Designing a minibinder against elongation factor P

The target is elongation factor P, a bacterial protein that helps ribosomes translate runs of proline. Its binding site consists mainly of β-strands with adjoining loops.

Target sequence: MKIAQELRAGSTIKIGNDPFVVLKAEYNKSGRNAAVVKFKMKNLISGNISDAVYKADDKMDDIKLDKVKAIYSYQNGDSYIFSNPETWEEIELKGEDLGDALNYLEEEMPLDVVYYESTAVAVELPTFVEREVTYTEPGLRGDTSGKVMKPARINTGFEVQVPLFVEQGEWIKIDTRTNEYVERVKK

Starting binder sequence: EPEIMVISNISDDQLRFIYPKEGKEGYEGVVNLKGGAEEIKESWEKMRDKIIKIMEDEEDESEEMKMIKEIVKEMLEKMDERVEEVIEENQ

Predicted starting complex, target first:
Amino acid sequence: MKIAQELRAGSTIKIGNDPFVVLKAEYNKSGRNAAVVKFKMKNLISGNISDAVYKADDKMDDIKLDKVKAIYSYQNGDSYIFSNPETWEEIELKGEDLGDALNYLEEEMPLDVVYYESTAVAVELPTFVEREVTYTEPGLRGDTSGKVMKPARINTGFEVQVPLFVEQGEWIKIDTRTNEYVERVKK
Amino acid sequence: EPEIMVISNISDDQLRFIYPKEGKEGYEGVVNLKGGAEEIKESWEKMRDKIIKIMEDEEDESEEMKMIKEIVKEMLEKMDERVEEVIEENQ
Repeated sequence: MKIAQELRAGSTIKIGNDPFVVLKAEYNKSGRNAAVVKFKMKNLISGNISDAVYKADDKMDDIKLDKVKAIYSYQNGDSYIFSNPETWEEIELKGEDLGDALNYLEEEMPLDVVYYESTAVAVELPTFVEREVTYTEPGLRGDTSGKVMKPARINTGFEVQVPLFVEQGEWIKIDTRTNEYVERVKK
Repeated sequence: EPEIMVISNISDDQLRFIYPKEGKEGYEGVVNLKGGAEEIKESWEKMRDKIIKIMEDEEDESEEMKMIKEIVKEMLEKMDERVEEVIEENQ
């Protein structure tokens, strides 16, 4: 049990019969004693993104979702098939449920499938992945500071900003939570 | 009891507004954005007028509710802009 002002991005709550994840929370105060919280939230069943507002002290039905280990198997049309490595049971999710995870999926990749009760609603990737830069423009010679960035593509076609010193063919570590370059990886 | 004061949703296919505290069952308004311009306008005007009346009739006089009414006003402005946009796209 939490109050609205305690929720942050990533918090999960139940509204009615549906699970929601908070994408953004904005605390608003007026005068000395009045406060509300504006939320941007995603309904994990419908995929719809909504704005909501609560009094800052409103009680929230915070929930925990179940996570099950899985591996990504293959795509079948608009569906993505994951397998439970212990039971061999297949788990189907649609592309709309995967969001940014689509930027990183590779066959046999380990991840967690997230359930609300008996329904698979999302996946959770490893925090870091290592990917080869398949395309990037050559950087300016002499700039080793890492302050200036350029786009680099990985095998899924996803583009990540990298320092100018990163070259095509190099491997990089990416934070899947922020979609940001972390460092080069030696292979 | 409802923990939510207001939910609003603007999507490609619809506008949705939920106020759980209206009466025993709460209020949920939906406008379908797939259709003719006249149908969309009429549906939006009905929902907007209902929401305005609900907010005007709200008995909670707290400063928090005043802030919420201002936020609802902003939500209605965004919905109005979305309706105008859809009608122009359908011409």

The 91-residue binder lays its first strand alongside target Asp51 and Val53, and its second helix over target Ala34, Val36 and Lys38. All structures and binding effects here are computed, not measured. Each variant is compared with the parent, the best design so far. Residues belong to the binder unless marked as the target's.

1. Problem: What follows from valine in place of Glu64 and tyrosine in place of Ile68, both in the second helix? Solution: The variant underperforms in silico. Position 64 loses target Val36, and Tyr68 only grazes target Val53, whereas isoleucine packs against both valines. The ring may fit this aliphatic patch poorly.

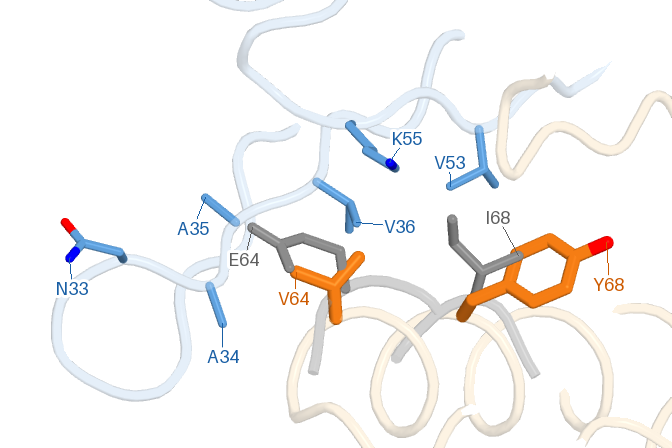
Valine in place of Glu64 and tyrosine in place of Ile68 near target Val36, Val53 and Lys55, with old side chains gray, new ones orange and target residues blue. These views use one predicted model apiece and draw its polar contacts as dashes; some don't hold up in repeat predictions, and the text doesn't count them.

2. Problem: How do two loop mutations fare, arginine in place of Glu3 and glycine in place of Ser62? Solution: They are expected to hurt. Arg3 forms a salt bridge with target Asp58 and Glu64 gains one with target Lys55, but Ile68 loses target Val53. Added charge pairs may not repay lost hydrophobic packing.

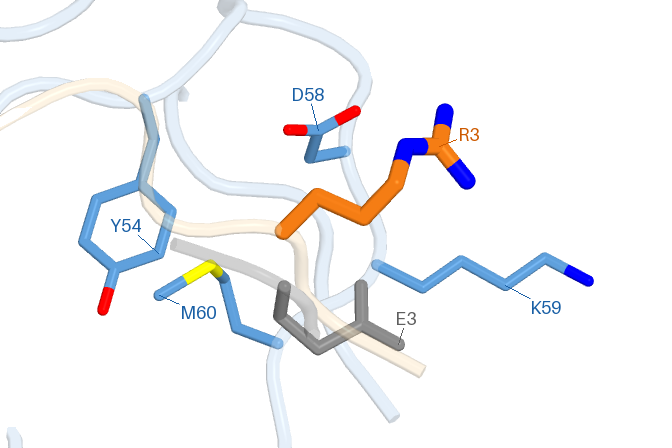
Arginine in place of Glu3, near target Tyr54, Asp58 and Lys59.

3. Problem: What about tyrosine in place of Ser8, on the first strand, and alanine in place of Glu64? Solution: The pair is predicted to be damaging. Tyr8 adds a hydrogen bond to target Lys38, but the short Ala64 misses target Ala34 and Val36. Met67 and Ile71 also shed contacts, suggesting a less well seated helix.

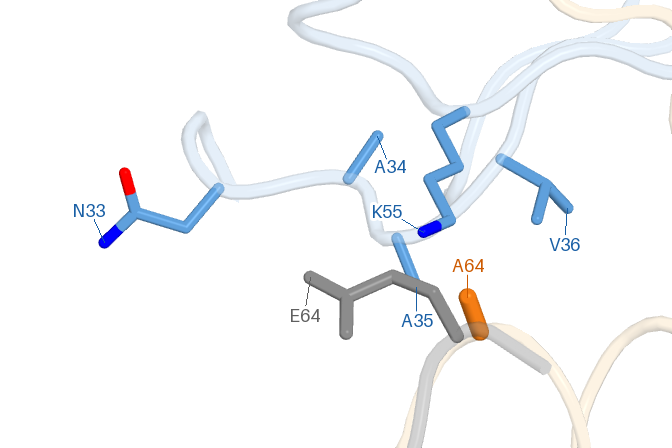
Alanine in place of Glu64, near target Ala34, Val36 and Lys55.

4. Problem: What happens with threonine in place of Ser8 and isoleucine in place of Glu74, in the second helix? Solution: This variant underperforms in silico. Thr8 keeps the backbone bond to target Asp51, but position 74 loses its glancing contact with target Lys38, as Ile71 loses its packing there. That lysine may favor an acidic neighbor.

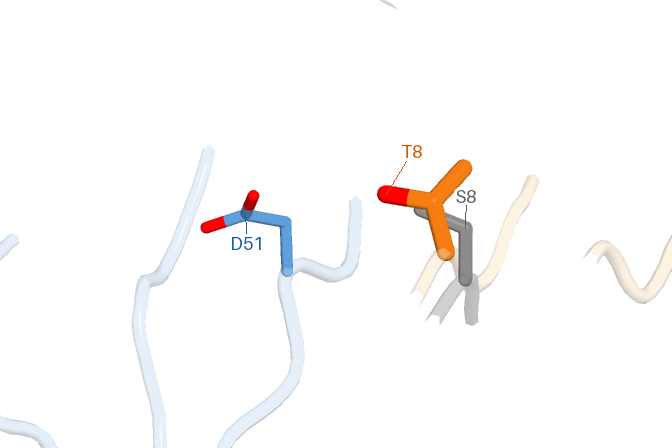
Threonine in place of Ser8, beside target Asp51.

5. Problem: How does the first strand respond to asparagine in place of Val6 and glycine in place of Ser8? Solution: The mutations are expected to hurt. Positions 5 and 6 lose their backbone bonds to target Val53, and Val6's packing disappears. Both newcomers favor strands less than valine does, which plausibly loosens the pairing.

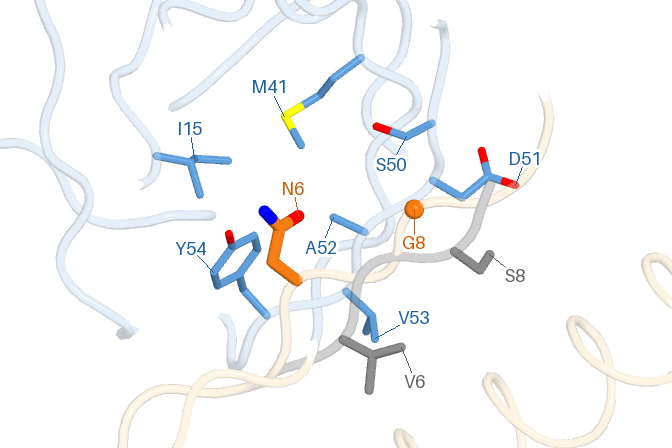
Asparagine in place of Val6 and glycine in place of Ser8, near target Asp51, Ala52, Val53 and Tyr54.

6. Problem: What comes of valine in place of Glu64 with tyrosine in place of Met67? Solution: The combination is predicted to be severely damaging, and no reliable binding arrangement emerges. In the parent, flexible Met67 spreads across target Asn28 to Ser30 and Ala34 to Val36. A rigid ring may not fit there, although Glu64 is lost too.

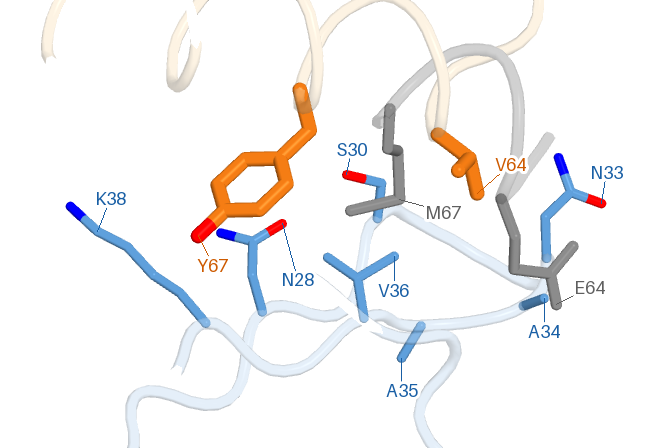
Tyrosine in place of Met67 and valine in place of Glu64, near target Asn28, Ser30, Ala34 and Val36.

7. Problem: What is the effect of glutamate in place of Met5 and threonine in place of Asn9, both on the first strand? Solution: The variant outperforms in silico and becomes the parent. Glu5 extends packing to target Lys55, despite nearing the like-charged target Asp58. Position 9 trades a hydrogen bond to target Ile49's backbone for one to target Ser50, plus packing on target Asn48. Lys78 gains a salt bridge with target Asp51.

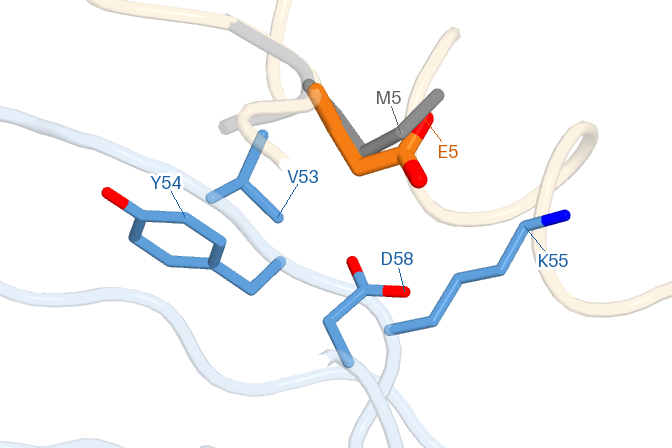
Glutamate in place of Met5, near target Val53, Tyr54, Lys55 and Asp58.

8. Problem: What happens on trimming the strand, with alanine in place of Val6 and valine in place of Ile7? Solution: The pair is predicted to be tolerated, without gain, so the parent stays. Packing on target Val53 and Ile15 fades, but Ala6 keeps its backbone bond to target Val53. That bond may matter more than side-chain bulk.

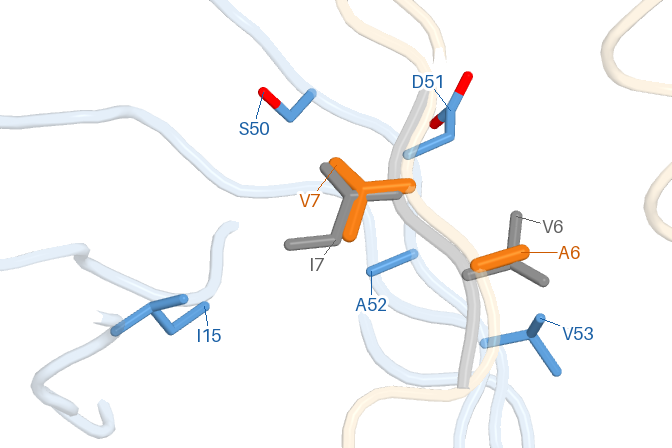
Alanine in place of Val6 and valine in place of Ile7, near target Ile15, Ala52 and Val53.

9. Problem: How does alanine in place of Pro2, in the opening loop, fare with methionine in place of Glu5? Solution: The result is neutral in silico, and neither mutation is kept. Ala2 loses proline's contact with target Asp61, while Met5 packs on target Ile15 and Tyr54. This hints that Thr9 matters more than Glu5, though neither is tested alone.

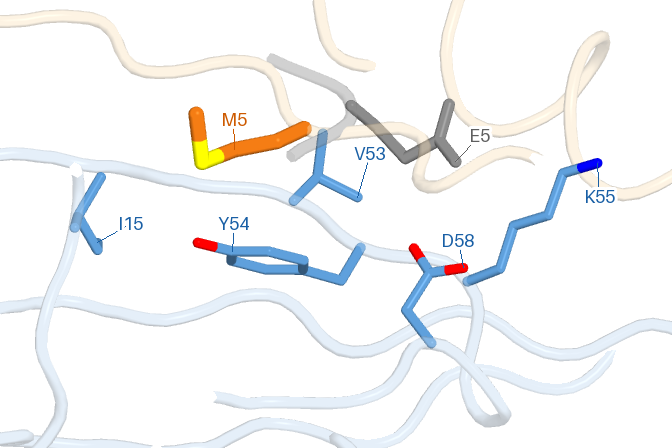
Methionine in place of Glu5, near target Ile15, Tyr54 and Asp58.

10. Problem: What about valine in place of Ile4, on the first strand, and glutamate in place of Lys41, in the first helix? Solution: Together they are expected to help, and both carry forward. Position 4 shifts from target Ile15 to target Ala52 while keeping target Tyr54, and Glu3 no longer crowds target Asp58. Position 41 has no lasting target contact either way, so the source of the gain is uncertain.

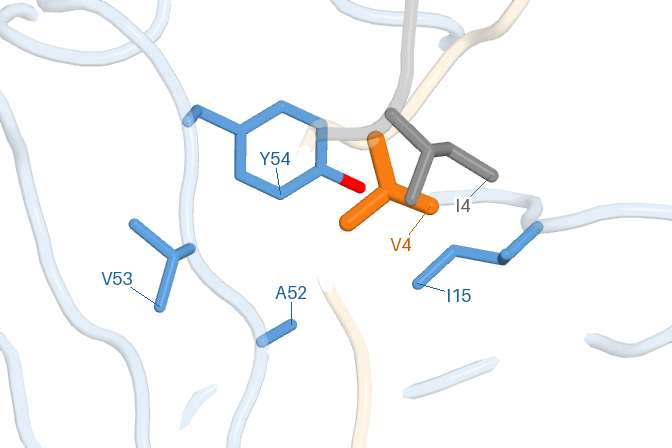
Valine in place of Ile4, near target Ile15, Ala52 and Tyr54.

11. Problem: What follows from glycine in place of Glu1 and aspartate in place of Glu3? Solution: Both together are predicted to be tolerated, leaving the parent unchanged. Position 1 stays free of the target. Asp3 preserves the charge and the hydrogen bond to target Gly16's backbone, and an added bond to target Tyr54 brings no evident benefit.

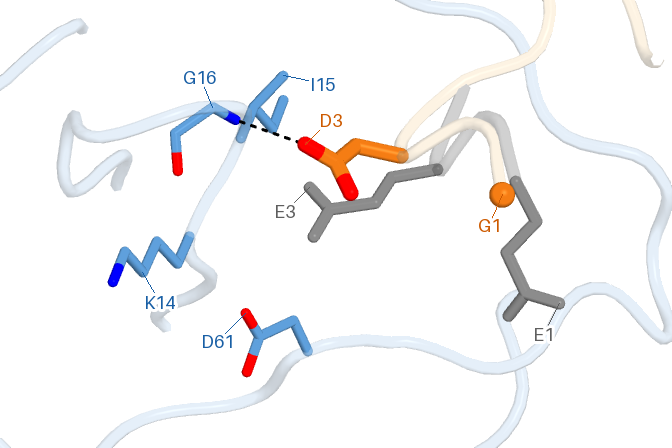
Aspartate in place of Glu3 and glycine in place of Glu1, near target Lys14, Gly16 and Asp61.

12. Problem: How does the binder take phenylalanine in place of Val4 and lysine in place of Glu64? Solution: It underperforms badly in silico, with no dependable placement on the target. Lys64 would bring positive charge to where glutamate packs on target Lys55, and Phe4 might crowd target Ala52 and Tyr54. Either could be responsible.

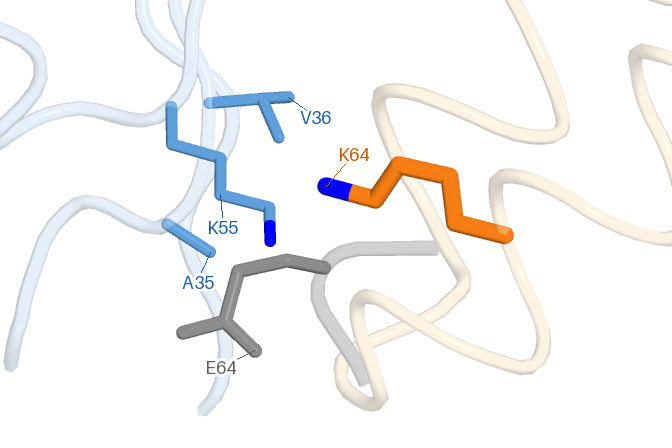
Lysine in place of Glu64 near target Val36 and Lys55, with the variant laid onto the parent's pose.

13. Problem: What results from alanine in place of Ser8 and serine in place of Glu64? Solution: The pair is expected to hurt, and the binder docks differently. Position 8 bonds to target Lys29's backbone instead of target Asp51's. Ser64 leaves target Val36 and Lys55 and merely brushes target Arg32, suggesting that the longer glutamate helps position the helix.

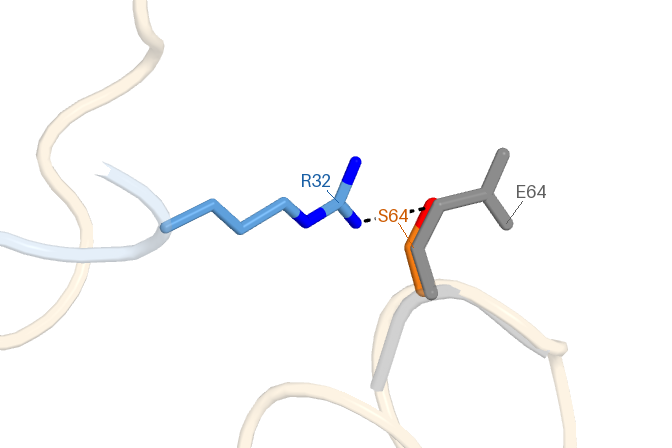
Serine in place of Glu64 near target Arg32, with the parent laid onto the variant's pose.

14. Problem: What about isoleucine in place of Val4 and leucine in place of Ile7? Solution: The variant matches the parent in silico and is not kept. Ile4 returns to target Ile15, and Leu7 retains target Ala52 while losing target Ser50. Similar aliphatic side chains appear interchangeable here.

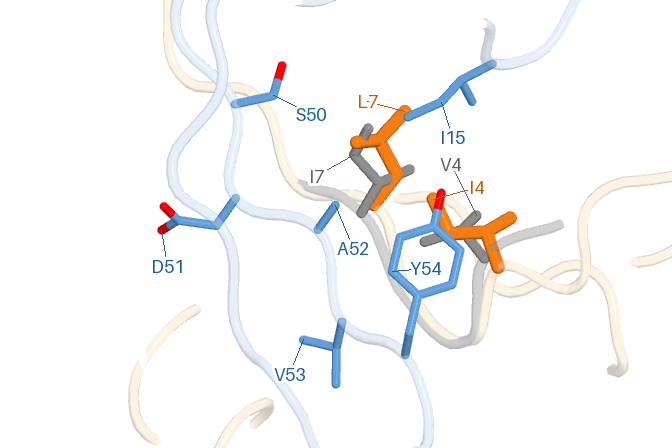
Isoleucine in place of Val4 and leucine in place of Ile7, near target Ile15, Ala52 and Tyr54.

15. Problem: What is the effect of glutamate in place of Pro20, in the second strand, and alanine in place of Gly35, in a loop? Solution: The pair is predicted to be advantageous and is kept. Neither position touches the target consistently, so contacts do not explain the gain. The binder's tip shifts, perhaps through an effect on the fold: Pro2 gains target Tyr54 and Asp58, while Glu5 leaves target Val53.

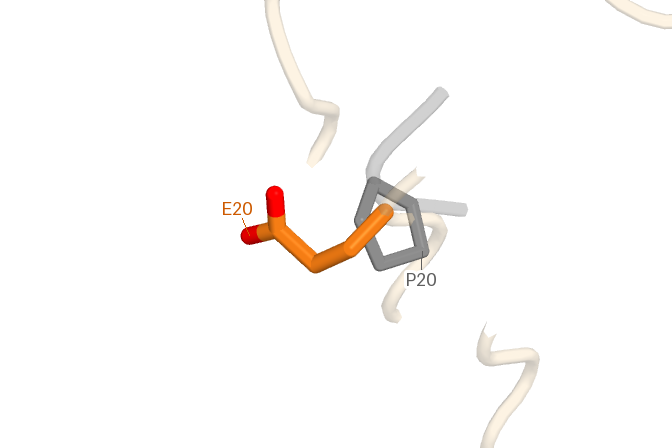
Glutamate in place of Pro20, with no target residue close enough to be drawn.

The best design is variant 15, which carries Val4, Glu5, Thr9, Glu20, Ala35 and Glu41. It far outperforms the starting binder in silico, with a confidently modelled interface.

Final binder sequence: EPEVEVISTISDDQLRFIYEKEGKEGYEGVVNLKAGAEEIEESWEKMRDKIIKIMEDEEDESEEMKMIKEIVKEMLEKMDERVEEVIEENQ

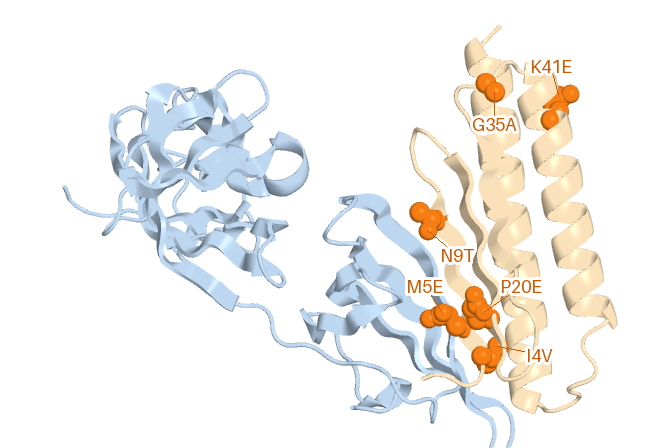
The final complex, with the target pale blue, the binder pale orange and side chains that differ from the start as orange spheres.

The predictions favor a strand whose positions 6 and 8 pair with the backbone of target Val53 and Asp51. Valine or alanine suits position 6, serine suits 8, modest aliphatic residues suit 4 and 7, and Thr9 offers a hydroxyl to target Ser50. On the helix, they favor flexible Met67 and aliphatic Ile68 and Ile71 over the patch around target Val36 and Val53. Complementary charges border it: Asp60 and Glu64 by target Lys55, Glu74 by target Lys38, and Lys78 by target Asp51.

Because mutations come in pairs, individual blame remains an inference. Still, the predictions argue against replacing Glu64 or Ser8, putting aromatic rings at 4, 67 or 68, and disrupting the strand's backbone pairing.